The binder covers a patch of a YolD-like protein from Bacillaceae that is made of several strands, a neighbouring loop and the edge of a helix. The strands offer hydrophobic side chains, with acidic residues around them.

Target sequence: MEKLQRGNKLWEMKFVLPEHTAALKQWREAQDKISKPTLDEQELMEIGHVVMDSLKHELEVNVIYWEDGDFCEVVGVVERVDRYEKYIKLRTEDDILTIKVDCLMSVERV

The binder is a nanobody (VHH), and it starts as: QVQLVESGGGLVQAGGSLRLSCVVSGSTLGSNVLGWYRQAPGKQRELVAAIIGEGTRAYVDSVKGRFTISKDNAKKTVYLQMNSLKPEDTADYFCNLNILSEPRPRVWGQGTQVTVSS

Predicted structure:
Amino acid sequence: MEKLQRGNKLWEMKFVLPEHTAALKQWREAQDKISKPTLDEQELMEIGHVVMDSLKHELEVNVIYWEDGDFCEVVGVVERVDRYEKYIKLRTEDDILTIKVDCLMSVERV
Amino acid sequence: QVQLVESGGGLVQAGGSLRLSCVVSGSTLGSNVLGWYRQAPGKQRELVAAIIGEGTRAYVDSVKGRFTISKDNAKKTVYLQMNSLKPEDTADYFCNLNILSEPRPRVWGQGTQVTVSS
Repeated sequence: MEKLQRGNKLWEMKFVLPEHTAALKQWREAQDKISKPTLDEQELMEIGHVVMDSLKHELEVNVIYWEDGDFCEVVGVVERVDRYEKYIKLRTEDDILTIKVDCLMSVERV
Repeated sequence: QVQLVESGGGLVQAGGSLRLSCVVSGSTLGSNVLGWYRQAPGKQRELVAAIIGEGTRAYVDSVKGRFTISKDNAKKTVYLQMNSLKPEDTADYFCNLNILSEPRPRVWGQGTQVTVSS
């Protein structure tokens, strides 16, 4: 049990890779579908434009996203957009965050 | 410091409308989420609608198209317009301010009851 090492975002998650743990994947999918608010298509399109501008021009953006029943805020530059797995990679001062596209709530230029 | 006061709840027949108001007092600096949550008897409190950051609006699927969240910055008031109400919308409705900068304070109102009769 590798808990209590004060690992960053993995402190509570038992050191698993998504491909190796079907139960964890099922748990994450349930969290994504329960109580998560959704945006109108026009707001999603606007988020998409700002994300792509950040990726293309290395522009810093303020991102508000949904995670585990709560809203989180982070600032960074979009480093990658994966259309198949539907996530973005955001480079922050400290690390690279992976955020599911469905969990993006606001993306605005700094 | 920051206080939220809800009003506008009541009894309404299915298909009817209500508008909830939440007056925000105190300072609200930085990025925040102003939202409405609801809690039915014996159930967990759930998010209903939110205004995120500079004004992006989000809704849970069960109310999309029927409820509209809005705010009036001059009055420091957030509204939830609820149309086409259904009995399953019966709940205690709470306004919430989630300030996203550290120390991440979250402020709740006292709640206002909405009862939708068939």

Every structure and binding effect described here is computed, and none is measured. Numbering runs sequentially along each chain and follows no antibody scheme.

At the start, the binder's V33 (CDR1), I52 (CDR2) and L100 (CDR3) gather around target F71. Binder residues 58 to 64 meet the target loop at P37 to L39, while N98, R104 and R106 of CDR3 reach target D70. Each candidate is made from the baseline, the best design so far, and compared with it.

Is binding to the target lower or higher after Y59F?

Prediction: Neither; it is essentially the same. Binder Y59, in CDR2, hydrogen-bonds to target T38 through its backbone. Phenylalanine keeps the backbone-to-backbone bond, although a second bond to T38 drops out. The tyrosine hydroxyl appears dispensable, but a tie leaves the baseline unchanged.

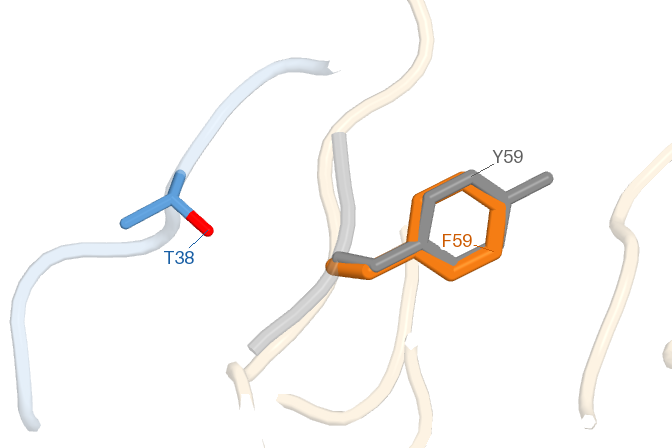
Y59F beside target T38, with the old binder laid onto the new pose; close-ups show the old side chain gray, the new one orange and target residues blue. Only one of the repeated predictions is pictured each time, with dashes for its possible hydrogen bonds; a bond that most other predictions lack is treated as absent in the text.

Does E54Q/T56Q raise, lower or preserve binding?

Prediction: It raises it. In CDR2, E54 holds a negative charge close to target E108. Neutral Q54 keeps the packing and adds a backbone hydrogen bond to E108. Q56 rests against target E43 and S106, where threonine meets L39 and E43. Binder R57 gains a salt bridge to E43, while binder D61 loses its bond to target T38. Relief of charge repulsion is a plausible cause, though neither change is tested alone. Both enter the baseline.

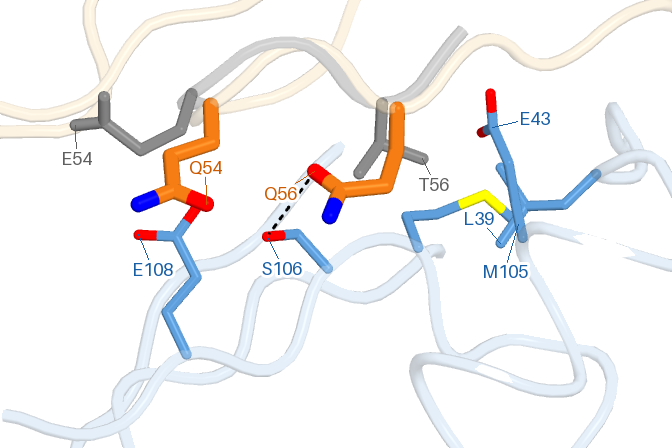
E54Q/T56Q with target L39, E43, M105, S106 and E108.

Good or bad for binding: I52L?

Prediction: Neither good nor bad. Binder I52 nestles among target I64, F71 and M105. Leucine keeps I64 and M105 but lets go of F71, and nearby binder residues Q54 and Q56 also lose contacts. Its similar size and hydrophobicity may be enough to compensate. The baseline keeps isoleucine.

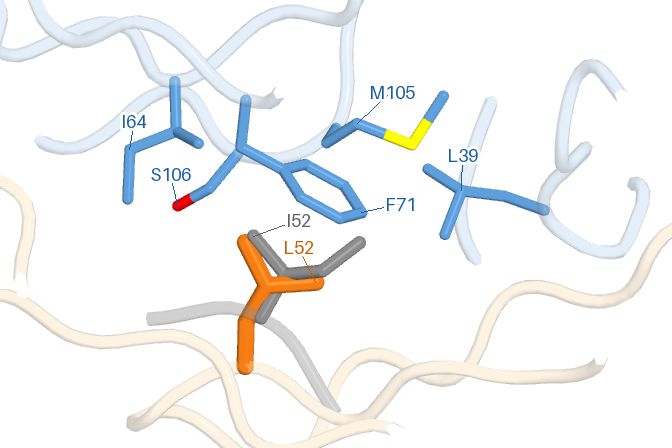
I52L with target L39, I64, F71, M105 and S106.

If the T28I/S31T candidate were made, would it lose grip on the target?

Prediction: No, its grip stays about the same. Both positions lie in CDR1, and residue 28 makes no lasting contact in either form. T31 preserves serine's hydrogen bond to target E73 and adds packing against I64 and E73. Elsewhere, binder Q54 loses its bond to target E108 and binder R57 its salt bridge to E43, perhaps offsetting that gain. The pair is not carried forward.

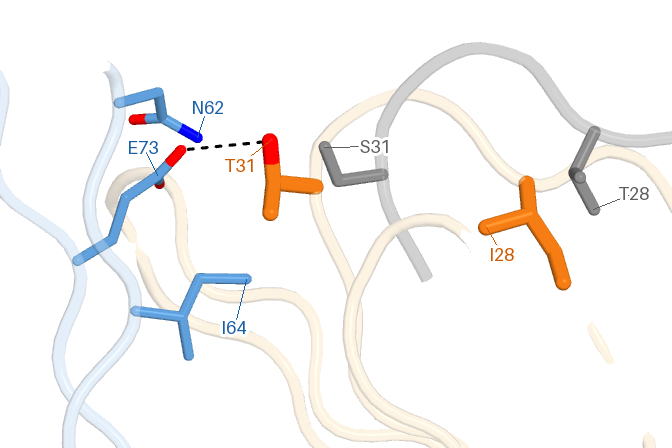
T28I/S31T with target N62, I64 and E73.

True or false: would L100Y outperform the baseline in binding the target?

Prediction: False; it would fall far short. Binder L100 lies across target I64, F71 and E73. With tyrosine, no reliable bound arrangement emerges, so there are no new contacts to inspect. A ring tipped with a hydroxyl may be too long or too polar for this site.

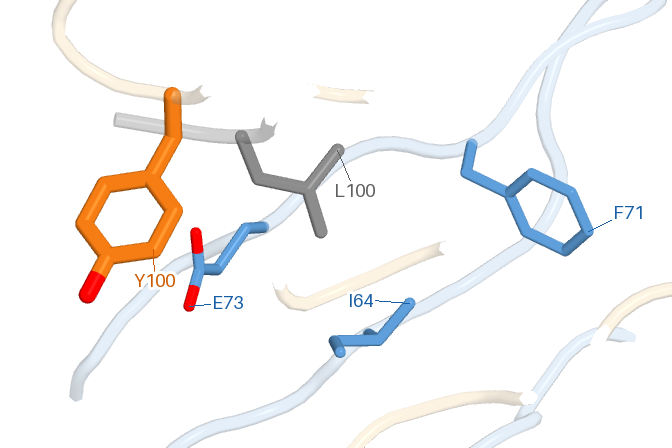
L100Y with target I64, F71 and E73.

Does G55H/R104Y cost us anything in binding?

Prediction: Yes, some binding is lost. In CDR2, G55 only grazes target E43, and histidine does little more near E43, E46 and E108. In CDR3, R104 hydrogen-bonds to the backbone of target F71, whereas tyrosine finds no stable partner. Binder Q54 also loses its bond to E108. Removing an arginine from this acidic surface could explain the loss, but the histidine may contribute.

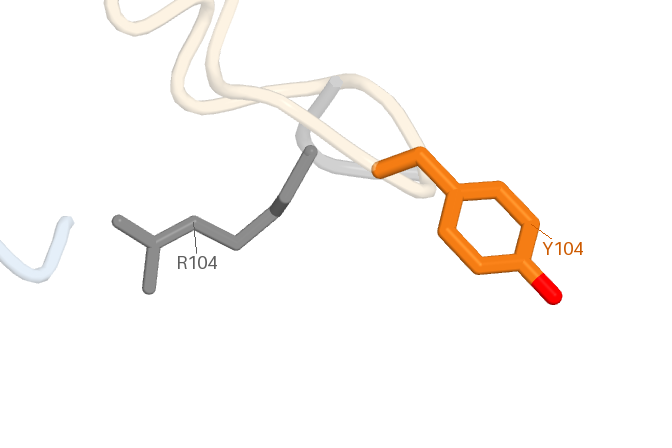
R104Y, with the old binder laid onto the new pose and no target residue near enough to draw.

Is binding lower or higher after R57W/L100M?

Prediction: Much lower. In the baseline, R57 of CDR2 holds target E43 by a backbone hydrogen bond and a salt bridge, and binder L100 covers the hydrophobic strand surface. The candidate cannot be placed on the target with confidence. Bulky tryptophan, flexible methionine or both could be responsible.

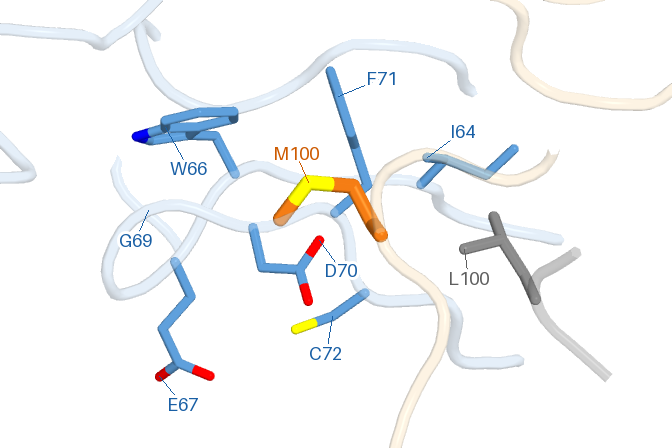
L100M, with the candidate laid onto the earlier design's pose, near target residues including I64, W66, D70 and F71.

Does R57Y/L100F raise, lower or preserve binding?

Prediction: It preserves it. Binder Y57 keeps the backbone bond to target E43 without the salt bridge. F100 retains leucine's contacts and adds target C72, while binder S31, N98 and R104 lose hydrogen bonds. A ring can therefore fit at position 100, at least alongside Y57, which hints that the hydroxyl is the difficulty in L100Y. The baseline stays as it is.

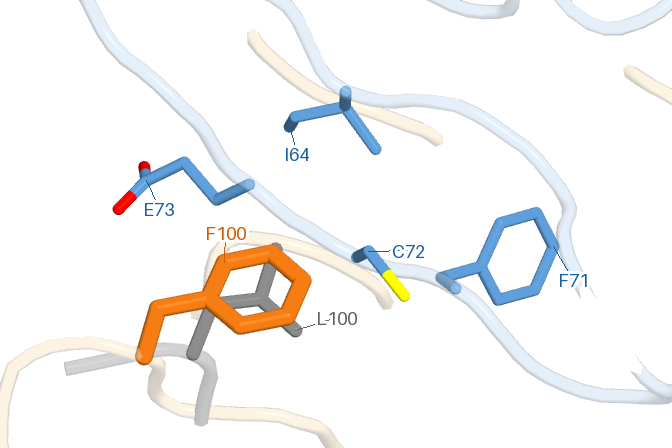
L100F with target I64, F71, C72 and E73.

Good or bad for binding: V33A?

Prediction: Very bad. Binder V33 presses against the ring of target F71. With alanine, the model finds no convincing complex. Trimming two methyl groups probably leaves a gap in the hydrophobic centre of the interface, where even a small side chain can matter greatly.

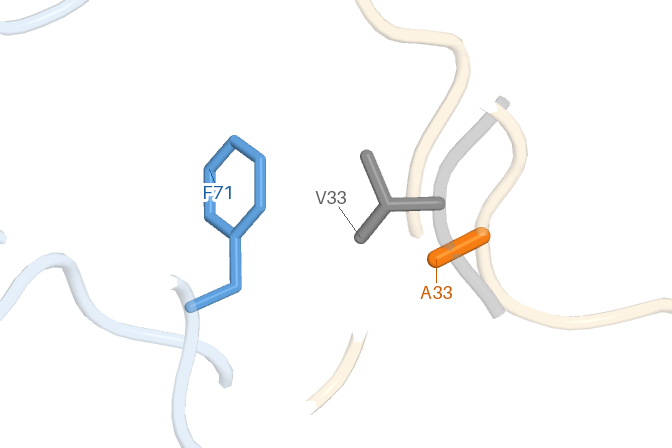
V33A with target F71.

If the S31H candidate were made, would it lose grip on the target?

Prediction: Yes, its grip would loosen. Binder S31 hydrogen-bonds to target E73, but histidine gives up that bond and only brushes I64. In the binder's framework, L47 leaves target W66 and F71, while Y37 picks up I34. The larger ring seems a poor substitute for a small hydroxyl beside a carboxylate.

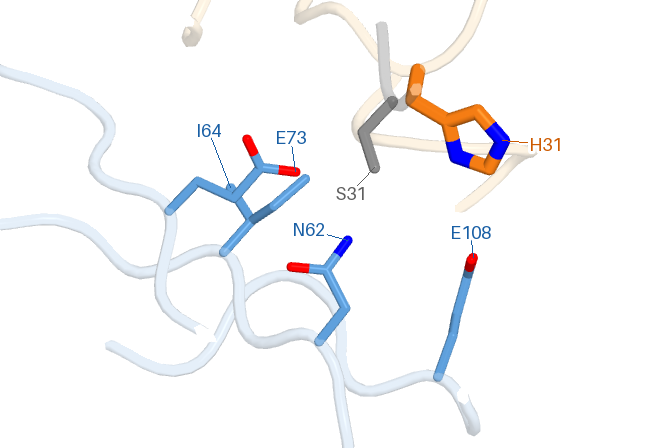
S31H with target N62, I64, E73 and E108.

True or false: would S31N outperform the baseline?

Prediction: False; it would underperform. Asparagine still hydrogen-bonds to target E73, but the binder shifts. It gains contacts with target D32, I34 and F71, while binder L47 loses W66 and F71 and binder I52 loses F71. Making the same bond with a longer side chain may pull the hydrophobic centre out of register.

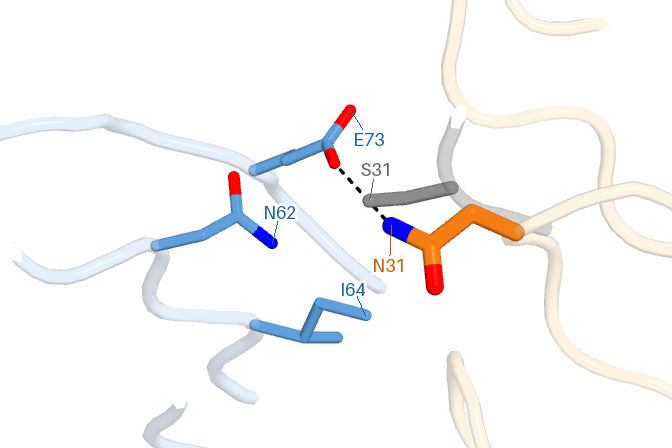
S31N with target N62, I64 and E73.

Does V33A/L100I cost us anything in binding?

Prediction: Yes, a great deal. Both original binder residues touch target F71, and with both replaced there is no trustworthy pose. V33A alone already causes a large predicted loss, and isoleucine at position 100 does not rescue it.

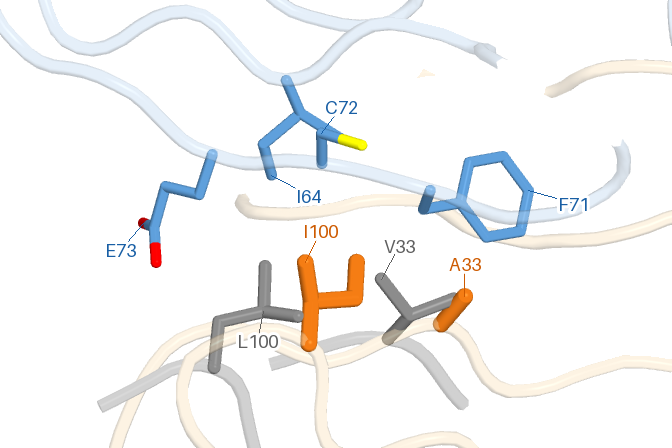
V33A/L100I with target I64, F71, C72 and E73.

Is binding lower or higher after L100I alone?

Prediction: Lower. Isoleucine touches target I64, F71 and E73, as leucine does, and adds C72. However, the binder moves: its L47 loses target W66 and F71, and its K64 loses a bond to target T38, although Y37 gains target I34. Branching next to the backbone may force this adjustment, so an extra local contact need not help the whole interface.

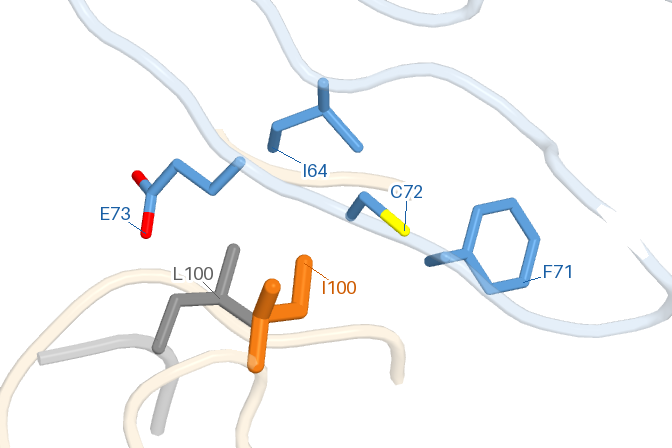
L100I with target I64, F71, C72 and E73.

Does R57S raise, lower or preserve binding?

Prediction: It raises it. Binder S57 keeps the backbone hydrogen bond to target E43 and gives up arginine's salt bridge. No new contact explains the gain. One possibility is that the bridge does not repay the cost of holding a long, charged side chain in place. R57S joins the baseline.

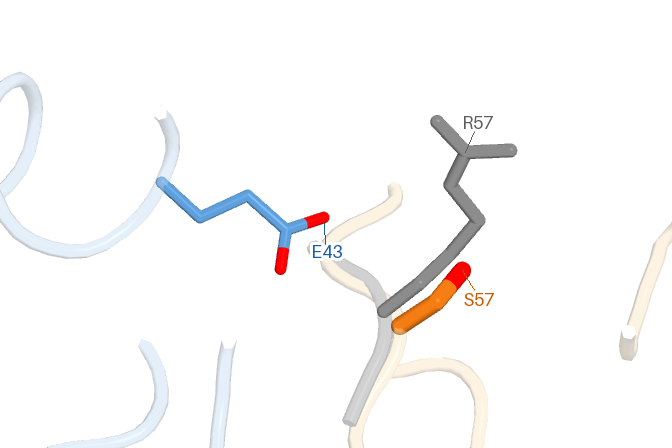
R57S with target E43.

Good or bad for binding: S57N?

Prediction: Bad. Asparagine makes the same backbone hydrogen bond to target E43 as serine, so the contacts do not account for the difference. Serine stays.

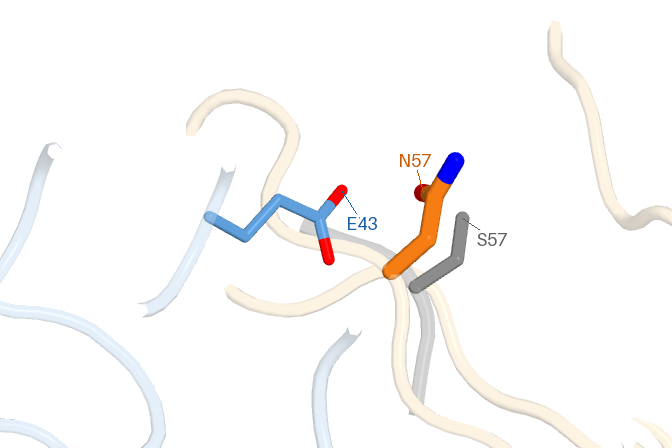
S57N with target E43.

If the G53Q/Q56K candidate were made, would it lose grip on the target?

Prediction: Yes, its grip would loosen sharply. In the baseline's CDR2, G53 lies just within reach of target I64, S106 and E108, and Q56 leans on L39 and E43. The candidate has no dependable bound pose. Position 53 may lack room for a side chain, or need glycine's backbone freedom, but the lysine's effect cannot be separated out.

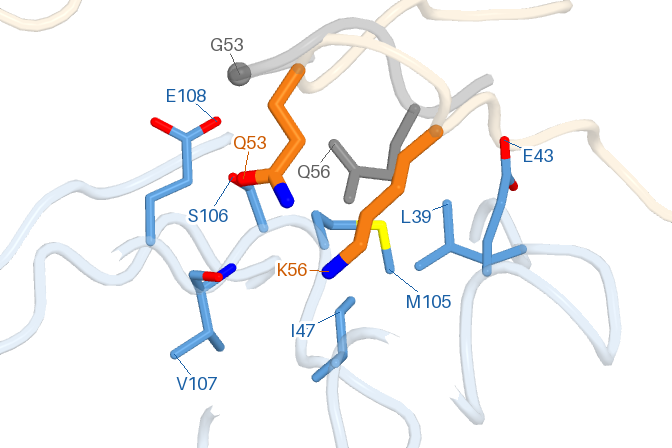
G53Q/Q56K laid onto the earlier design's pose, near target residues including L39, E43, S106 and E108.

True or false: would Y59K outperform the baseline?

Prediction: False; it would bind less well. Like phenylalanine earlier, lysine keeps only the backbone-to-backbone bond with target T38. This time binder L47 and A50 also come away from target F71, and L47 from W66, despite new contacts with target I34 and N62. Since phenylalanine is tolerated, an aromatic ring at 59 may help position this face of the binder.

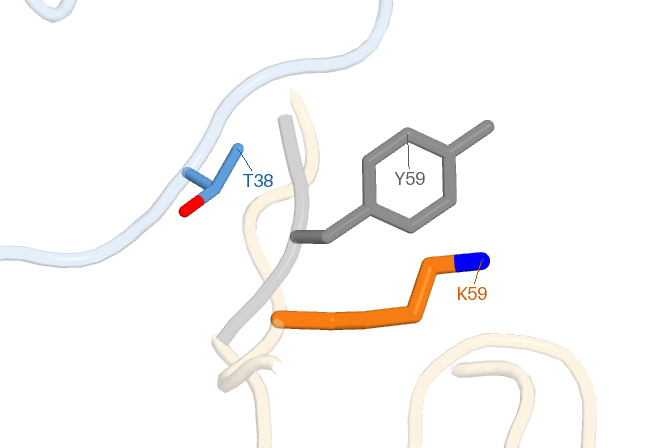
Y59K with target T38.

Does I52M cost us anything in binding?

Prediction: Yes, the loss is large. Methionine keeps target F71 and M105 but trades I64 for S106. Binder S31 loses its bond to target E73, while binder V33 and A58 gain contacts with I64 and T38, respectively. Given the tie with leucine, this site seems to prefer a compact, branched side chain that reaches target I64.

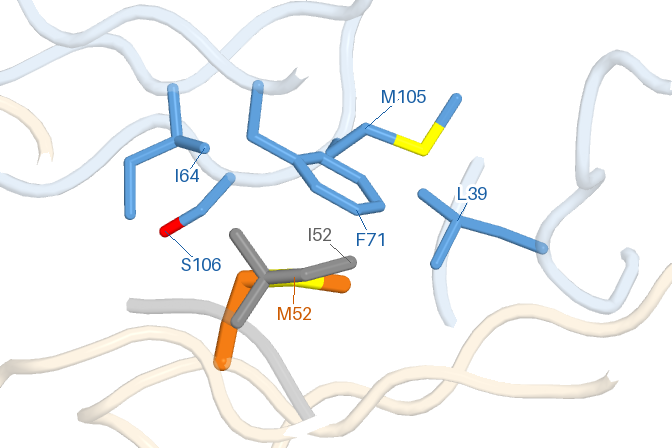
I52M, with the old binder laid onto the new pose, among target L39, I64, F71, M105 and S106.

Is binding lower or higher after T28I/N98L?

Prediction: Higher. Binder residue 28 again has no lasting target contact. In CDR3, leucine gives up N98's hydrogen bond to target D70 and only skims D70 and F71, while binder L100 gains target C72. A less polar neighbour may help L100 settle. T28I also appears in an earlier tie, which hints at N98L, but neither change is isolated. Both are carried forward.

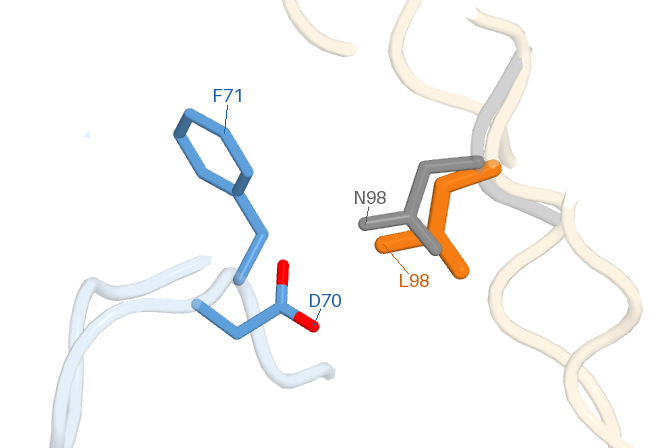
N98L, with the old binder laid onto the new pose, beside target D70 and F71.

The best design overall is T28I/E54Q/T56Q/R57S/N98L. It is predicted to bind far better than the starting nanobody, and its interface is modelled with confidence.

Final sequence: QVQLVESGGGLVQAGGSLRLSCVVSGSILGSNVLGWYRQAPGKQRELVAAIIGQGQSAYVDSVKGRFTISKDNAKKTVYLQMNSLKPEDTADYFCNLLILSEPRPRVWGQGTQVTVSS

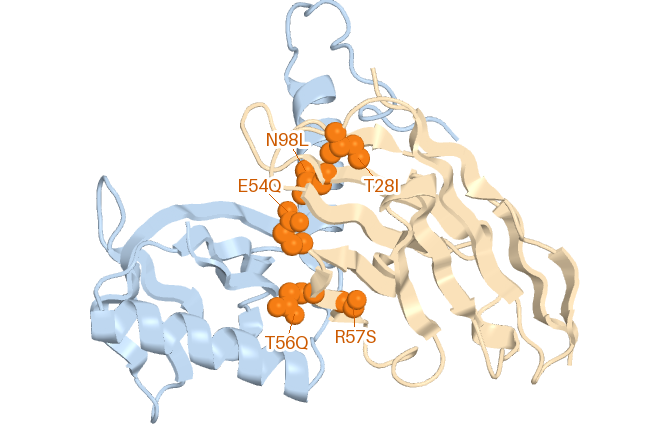
The whole final complex, with the target pale blue, the binder pale orange and side chains that differ from the start as orange spheres.

The predictions favor a binder that fits closely around target F71 and I64. That means valine at binder position 33, isoleucine or leucine at 52, and leucine at 100, supported by L47 and A50. Shape matters here: avoid alanine at 33, methionine at 52, and tyrosine or isoleucine at 100. Several candidates with weaker predicted binding lose the contact of binder L47 with target W66 and F71, so it is worth watching even when a change lies elsewhere.

Along the acidic border, the predictions favor a small hydroxyl side chain at binder position 31 for target E73, over histidine or asparagine. They also support keeping binder R104 and R106 near target D70, and glutamines at 54 and 56 as a pair. Positive charge does not help everywhere, since position 57 holds target E43 through its backbone and does best with serine.

At the target loop around T38, the favored binder keeps its K64 and an aromatic residue at 59 with its backbone bond. Leucine at 98 is favored together with isoleucine at 28. The binder's glycines at 53 and 55 are safest left alone, although the evidence against replacing them comes only from paired changes.